A nanobody against a 2Fe-2S protein from Sphingomonadales

We start with a 122-residue nanobody that lies across a helical stretch and the neighbouring loops of its target, a 2Fe-2S iron-sulfur cluster binding domain-containing protein from Sphingomonadales. Every structure and every effect on binding here comes from a prediction, not from the bench.

Here is the target: MTLVTVRRRDGTTQSLDWTGAGSLMEALRDAGHDVAGTCGGSCSCGTCHVYVDADAVAGLVAASEDERDMLDALADVVAVTPCSRLACQLRCDGRAALAIEIAPQP

And here is the starting binder: QVQLVESGGGSAQPGGSLRLSCAVSGSSGTIQNMGWFRQAPGKQRELVARIAVIGDTKNYADSVKGRFTISRDNGWNTVYLQSNSLKPEDSAVYYCNVLLWDYEEGIFQLYWGQGTQVTVSS

A model of the two together, with the target as the first chain:
């Protein structure tokens, strides 16, 4: 179980318990965060784009080719940084805590 | 719904040129960028070139800079790749893609074409 601290697009912060059989995207959506869409883990949609805390990002599973392709495409419309990930590609890995920020939409 | 159709592939001699086209139809979203990628047998797919709507900004892979030029029509219905000074290592299946913003769904969507073969003789 991971305690996720979520900074929302409006600047507010909420916590959720990620106990998760699913990805971070499902956990965020189930908790009512605005990560809508039908991406289903396929990297076909960019609404699950989050910034992971810089201290944690290197310890996450490496981005796949499909995830990098989507993030590279998104770079023309939103800020993409070395901390950018698609939440649909992240699984709960037993860490105690994770801080993220939901990326802006156009 | 959204379809991307690549054309203009084929065979070329080293030093030759090909002009690839990618036509986008059925789009219900706002196009954000369009790009060309390629994949040779046994290799990972790689970016060749991308053009963004905002700023009309172009990006190229180092391996094609100075030889390839990406362009588009005025309506963003077609993107082109002018591929000059072709080398055998440019042989690959070339794919176009498009990033759309769907205002109704509030999502980005990335669509891919089916690919067109480019073969440069050795």
């Amino acid at each position: 179980m991971t305690l996720v601290t979520v900074r929302r697009r409006d600047g507010t912060t909420q916590s959720l318990d990620w106990t998760g059989a699913g990805s971070l995207m499902e956990a965020l959506r189930d908790a009512g965060h605005d990560v809508a869409g039908t991406c289903g883990g396929s990297c076909s949609c960019g609404t699950c784009h989050v910034y992971v805390d810089a201290d944690a990002v290197a310890g996450l599973v490496a981005a796949s080719e499909d995830e990098r392709d989507m993030l590279d495409a998104l770079a023309d419309v939103v800020a993409v940084t070395p901390c950018s990930r698609l939440a649909c590609q992240l699984r709960c890995d037993g860490r105690a805590a994770l801080a993220i920020e939901i990326a802006p939409q156009p | 719904q959204v379809q991307l159709v690549e054309s203009g592939g084929g065979s070329a001699q080293p030093g030759g040129s090909l002009r690839l086209s990618c036509a986008v139809s059925g789009s219900s979203g706002t196009i954000q960028n369009m790009g060309w990628f390629r994949q040779a047998p046994g290799k990972q797919r790689e970016l060749v070139a991308r053009i963004a709507v905002i700023g009309d900004t172009k990006n190229y892979a180092d391996s094609v800079k100075g030889r390839f030029t990406i362009s588009r029509d005025n309506g963003w219905n077609t993107v082109y790749l002018q591929s000059n000074s072709l080398k055998p290592e440019d042989s690959a299946v070339y794919y176009c893609n498009v990033l759309l913003w769907d205002y109704e769904e509030g999502i980005f969507q990335l669509y891919w074409g089916q690919g067109t073969q480019v073969t440069v003789s050795s």

Residues are numbered sequentially along each chain, without an antibody scheme. The binder's CDR3 supplies most of the nonpolar contact: Leu99 rests on target Ala73 and Leu74, Phe108 reaches target Gly46, Leu74, Val77 and Pro106, and Leu110 lies against target Asp69 and Met70. In CDR1, Asn33 hydrogen-bonds to target Asp76 and the backbone of Ala73. From the framework, Arg45 forms salt bridges with target Asp66 and Asp69. Every substitution we discuss is in the binder, and each mutant is built on the best design so far.

Our first mutant combines T57R and Q109M, which on this prediction would make binding stronger. Thr57 in CDR2 has no lasting contact, whereas the longer, positive arginine reaches target Asp76, making a salt bridge and a hydrogen bond to its backbone. Gln109 only grazes target Ser44, while methionine settles against target Cys45. Either could account for the gain, and we carry both forward.

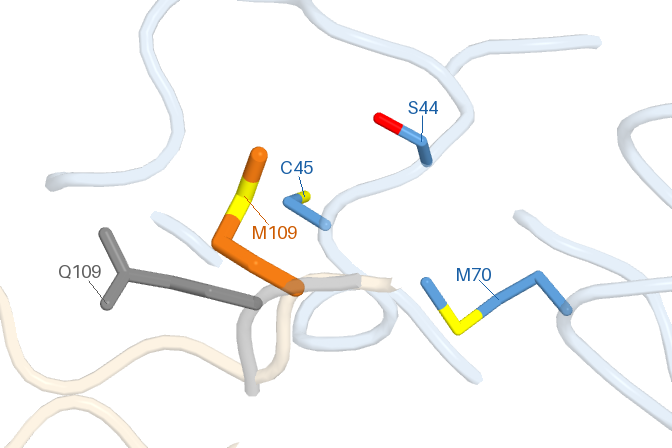
Q109M beside target Ser44, Cys45 and Met70, with the old side chain gray, the new one orange and target residues blue. Throughout, dashed lines are the polar contacts of just the one model drawn; the text follows the consensus of the predictions, so the two can differ.

The binder with R50Q and A52R is predicted to fall far short of the best design so far. Beforehand, Arg50 skirts target Asp72, Ala73 and Asp76, and little Ala52 sits against Asp76. The mutant cannot be placed reliably, so we can only suspect that moving the charge and adding bulk suits this acidic patch poorly.

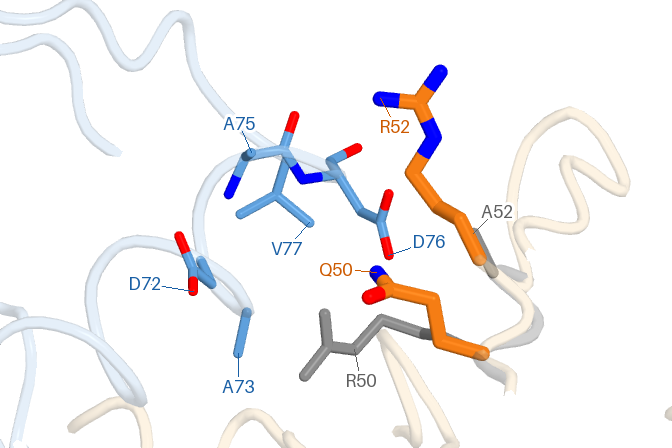
R50Q and A52R laid onto the earlier pose, near target Asp72, Ala73 and Asp76.

If N33Y, L99T and F108G are engineered in, the target is expected to find the binder a much looser partner. They replace Asn33's hydrogen-bonding amide, Leu99's cover of target Met70, Ala73 and Leu74, and Phe108's ring against target Leu74, Val77 and Pro106. No trustworthy pose emerges. Lost nonpolar surface is a plausible cause, but we cannot divide the blame.

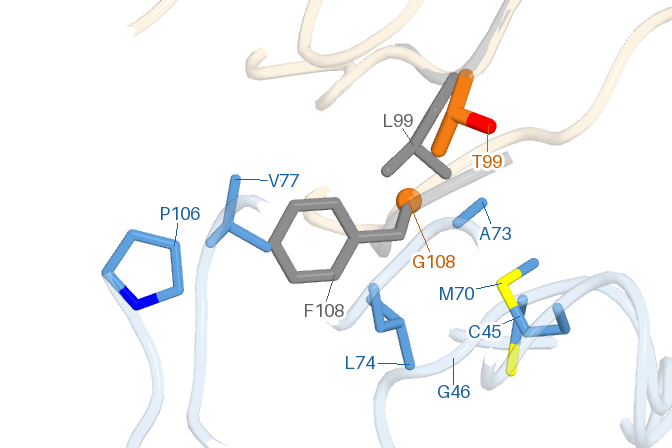
F108G and L99T laid onto the earlier pose, with target Met70, Ala73, Leu74, Val77 and Pro106.

With R57K and L99I introduced, the computed affinity falls sharply. Lysine keeps the charge but lacks the broad hydrogen-bonding head that arginine offers target Asp76. Isoleucine branches closer to the backbone than leucine and may fit target Met70, Ala73 and Leu74 less well. The new contacts are uncertain, but notice that a conservative-looking pair can still be costly.

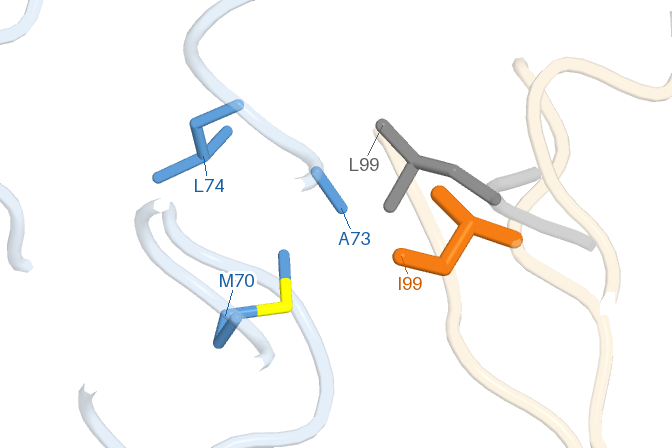
L99I beside target Met70, Ala73 and Leu74.

Compared with the best design so far, the binder carrying M109D and L110F shows a loss of predicted affinity. A short, charged aspartate replaces the methionine on target Cys45, and a rigid ring replaces the leucine on target Asp69 and Met70. Unwelcome charge or crowding could be responsible, though we have no dependable pose to check.

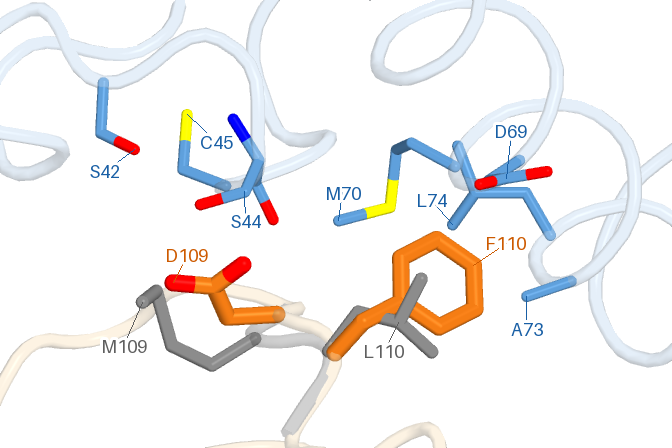
L110F and M109D laid onto the earlier pose, near target Ser44, Cys45, Asp69 and Met70.

In silico, the affinity of the N33H, R50K and R57N mutant declines steeply. All three original side chains lie by target Asp76, and Asn33 and Arg57 bond to it. The mutant's placement is unresolved, but a reasonable inference is that this polar network depends on side chains of a particular reach and shape.

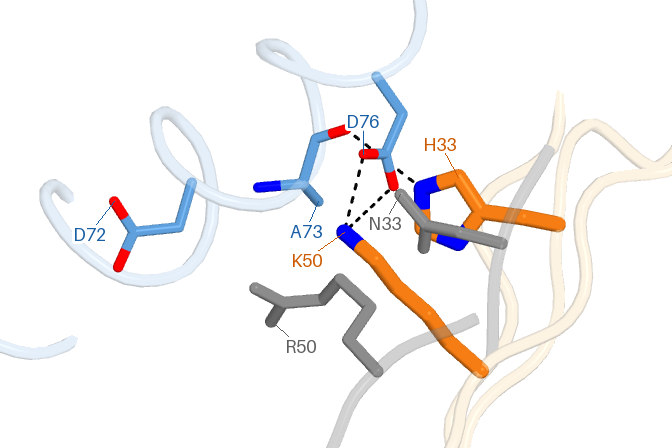
N33H and R50K beside target Asp72, Ala73 and Asp76.

On this prediction, R50I, G106F and F108Q together would make binding much weaker. Arg50 only brushes the target helix, and Gly106 only brushes target Thr47, whereas Phe108 nestles among target Leu74, Val77 and Pro106. Polar glutamine seems a poor match for those neighbours, although three substitutions and no clear pose leave the cause open.

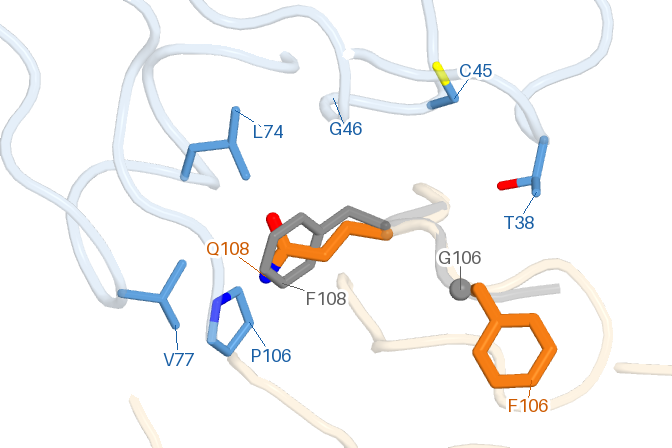
F108Q and G106F laid onto the earlier pose, with target Thr38, Leu74, Val77 and Pro106.

The binder with R57N and L110I underperforms the best design so far in the prediction. Asparagine cannot make Arg57's salt bridge to target Asp76, and isoleucine reshapes the side chain lying on target Asp69 and Met70. Either might matter, as the modelled complex is too uncertain to tell us more.

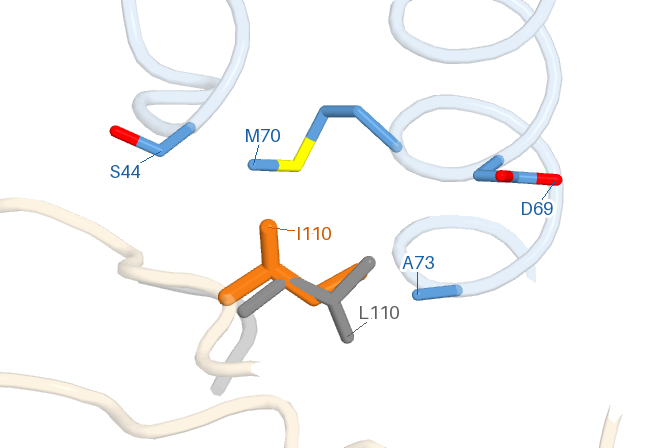
L110I beside target Ser44, Asp69, Met70 and Ala73.

If G55D and I107A are engineered in, the target is predicted to find the binder a tighter partner. Position 55 has no persistent contact before or after. Ile107 leans on target Cys45 and Thr47, while alanine merely skims target Thr38 and Thr47. Binder Ala52 also eases off target Asp76, and binder Leu110 off target Asp69. The contacts do not explain this gain, but both substitutions go forward.

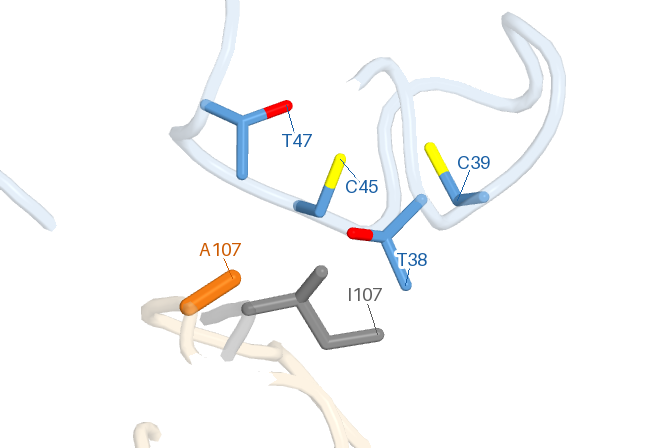
I107A beside target Thr38, Cys39, Cys45 and Thr47.

With A52P and A107S introduced, the modelled affinity falls. Proline, like alanine, scarcely meets target Asp76, and serine trades faint contact with target Thr38 and Thr47 for faint contact with Cys45 and Thr47. Binder Leu110 even gains contact with target Ala73. Nothing there accounts for the loss, though proline might constrain CDR2 awkwardly.

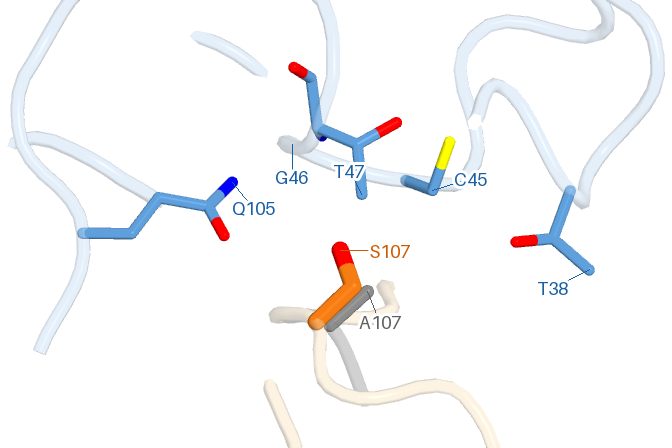
A107S beside target Thr38, Cys45 and Thr47.

Compared with the best design so far, the binder carrying R50Y and A107L shows a large loss of computed affinity. Going in, Arg50 rests on target Asp72, and Ala107 lightly touches target Thr38 and Thr47. The mutant finds no convincing pose. Every mutant replacing Arg50 has fared badly, suggesting that arginine suits this acidic surface, but each also carries other substitutions.

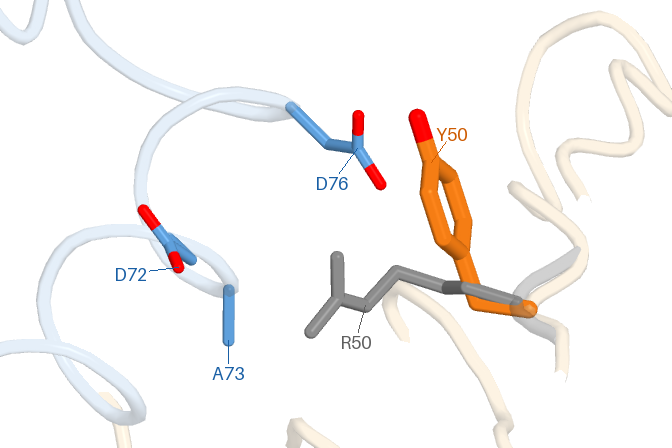
R50Y laid onto the earlier pose, near target Asp72, Ala73 and Asp76.

In silico, the affinity of the I31V and G106L mutant improves over the best design so far. Neither position holds a steady contact in either form, and binder Leu99 loses its contact with target Leu74. The interface offers no explanation, so an effect on loop shape is only a guess. We keep both.

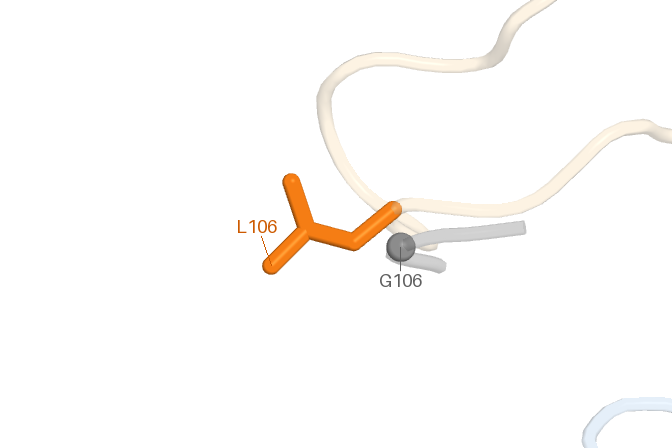
G106L, with no target residue close enough to draw.

On this prediction, N33K, A52R and L106Y would make binding far weaker. Lys33 hydrogen-bonds to the backbone of target Ala73 and Ala75, but lacks asparagine's bond to Asp76. Arg52 presses on that aspartate, which alanine only grazed, and Tyr106 makes a faint new contact with target Gln105. Binder Phe108 gains target Val78, but Gln32 loses target Val77 and Arg57 loses its salt bridge to Asp76. Extra positive charge apparently cannot make up for a disturbed network.

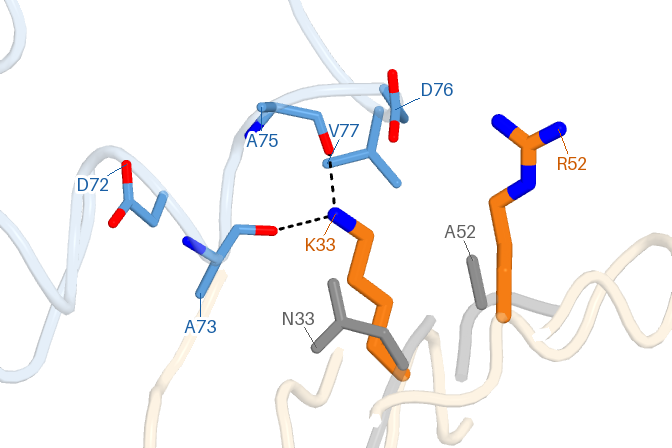
N33K and A52R beside target Ala73, Ala75, Asp76 and Val77.

The binder with L106F and M109E is predicted to trail the best design so far by a wide margin. Phe106 adds a backbone hydrogen bond to target Gln105, and binder Arg45, Leu99 and Leu110 gain contacts too. However, glutamate gives up methionine's hold on target Cys45 and just brushes Ser44 and Met70, while binder Glu105 leaves target Thr38. Both mutants with an acid at 109 lose ground, which hints that this spot prefers a nonpolar side chain.

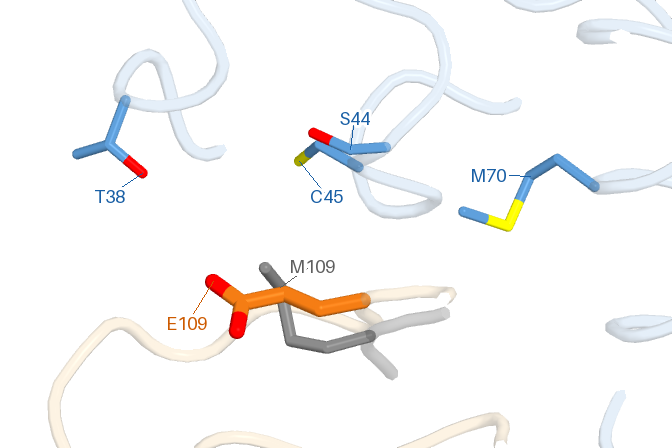
M109E beside target Thr38, Ser44, Cys45 and Met70.

If W101L, E104D and E105L are engineered in, the target is expected to find the binder a tighter partner. Leu101 takes over tryptophan's contact with target Pro106, position 104 still makes no regular contact, and Leu105 sits on target Thr38 as glutamate did. With the partners unchanged, the cause is unclear; perhaps leucine suits threonine's methyl group, or shedding a negative charge helps. All three are kept.

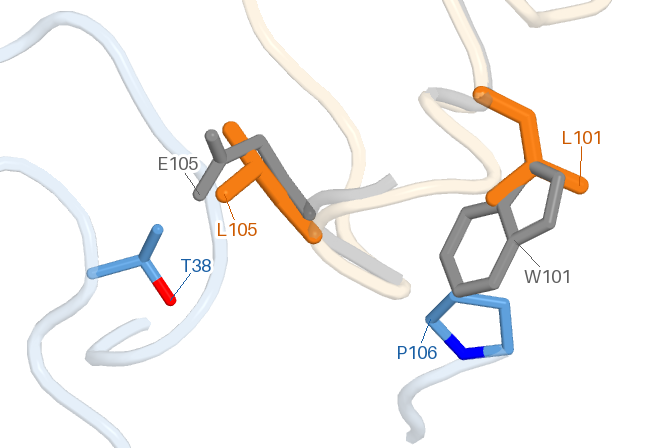
W101L and E105L beside target Thr38 and Pro106.

With N33R and L101G introduced, the predicted affinity drops a long way. Arg33 lies against target Ala73 and Asp76 and forms salt bridges with Asp72 and Asp76, and binder Arg50 gains one with Asp76. Yet Asn33's hydrogen bonds are gone, and glycine loses leucine's contact with target Pro106. Those losses, or a floppier CDR3, may outweigh the new charge pairs.

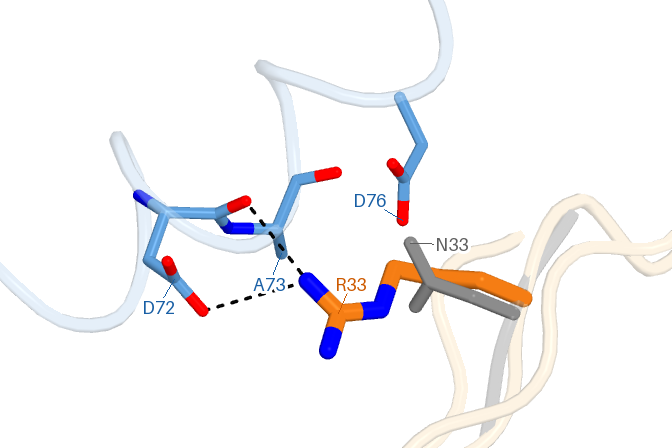
N33R beside target Asp72, Ala73 and Asp76.

The best design overall therefore carries I31V, G55D, T57R, W101L, E104D, E105L, G106L, I107A and Q109M. It is predicted to bind far better than the start, and its interface is modelled with confidence.

Here is its sequence: QVQLVESGGGSAQPGGSLRLSCAVSGSSGTVQNMGWFRQAPGKQRELVARIAVIDDRKNYADSVKGRFTISRDNGWNTVYLQSNSLKPEDSAVYYCNVLLLDYDLLAFMLYWGQGTQVTVSS

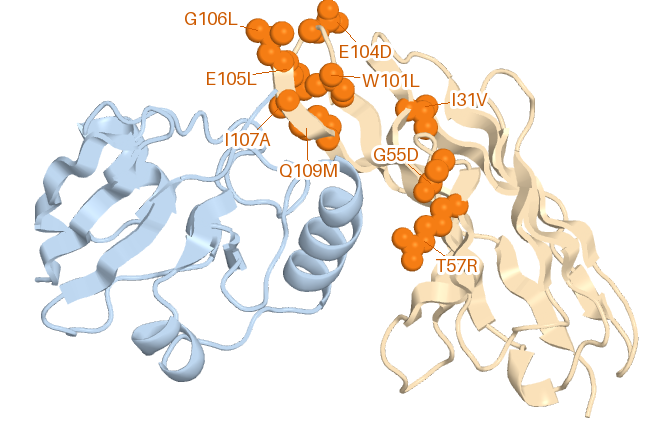
The whole final complex, with the target pale blue, the binder pale orange and side chains that differ from the start as orange spheres.

So what does this target want from a binder? The predictions favor a nonpolar CDR3 face: Leu99 on target Ala73 and Val77, Phe108 among target Leu74, Val77 and Pro106, Met109 on target Cys45, and Leu110 on target Ser44 and Met70. Leucines at 101 and 105 cover target Pro106 and Thr38, and the backbones of binder 108 and 110 hydrogen-bond to target Gly46 and Ser44. A small alanine suffices at 107.

Along the acidic helix, they favor a compact Asn33 bonding to target Ala73 and Asp76, Arg45 pairing with target Asp66 and Asp69, Gln32 on target Val77 and Trp112 on target Asp69. They also lean toward alanine at binder position 52 and arginine at 50 and 57, although none of these is among the final model's main contacts.

What they disfavor is bulkier residues at binder positions 33 and 52, acids at 109, reshaping the leucines at 99 and 110, and stripping the nonpolar side chains from 101 or 108. Because every mutant combines substitutions, these preferences are inferences, but they advise against giving up well-placed hydrogen bonds and nonpolar packing simply to add salt bridges.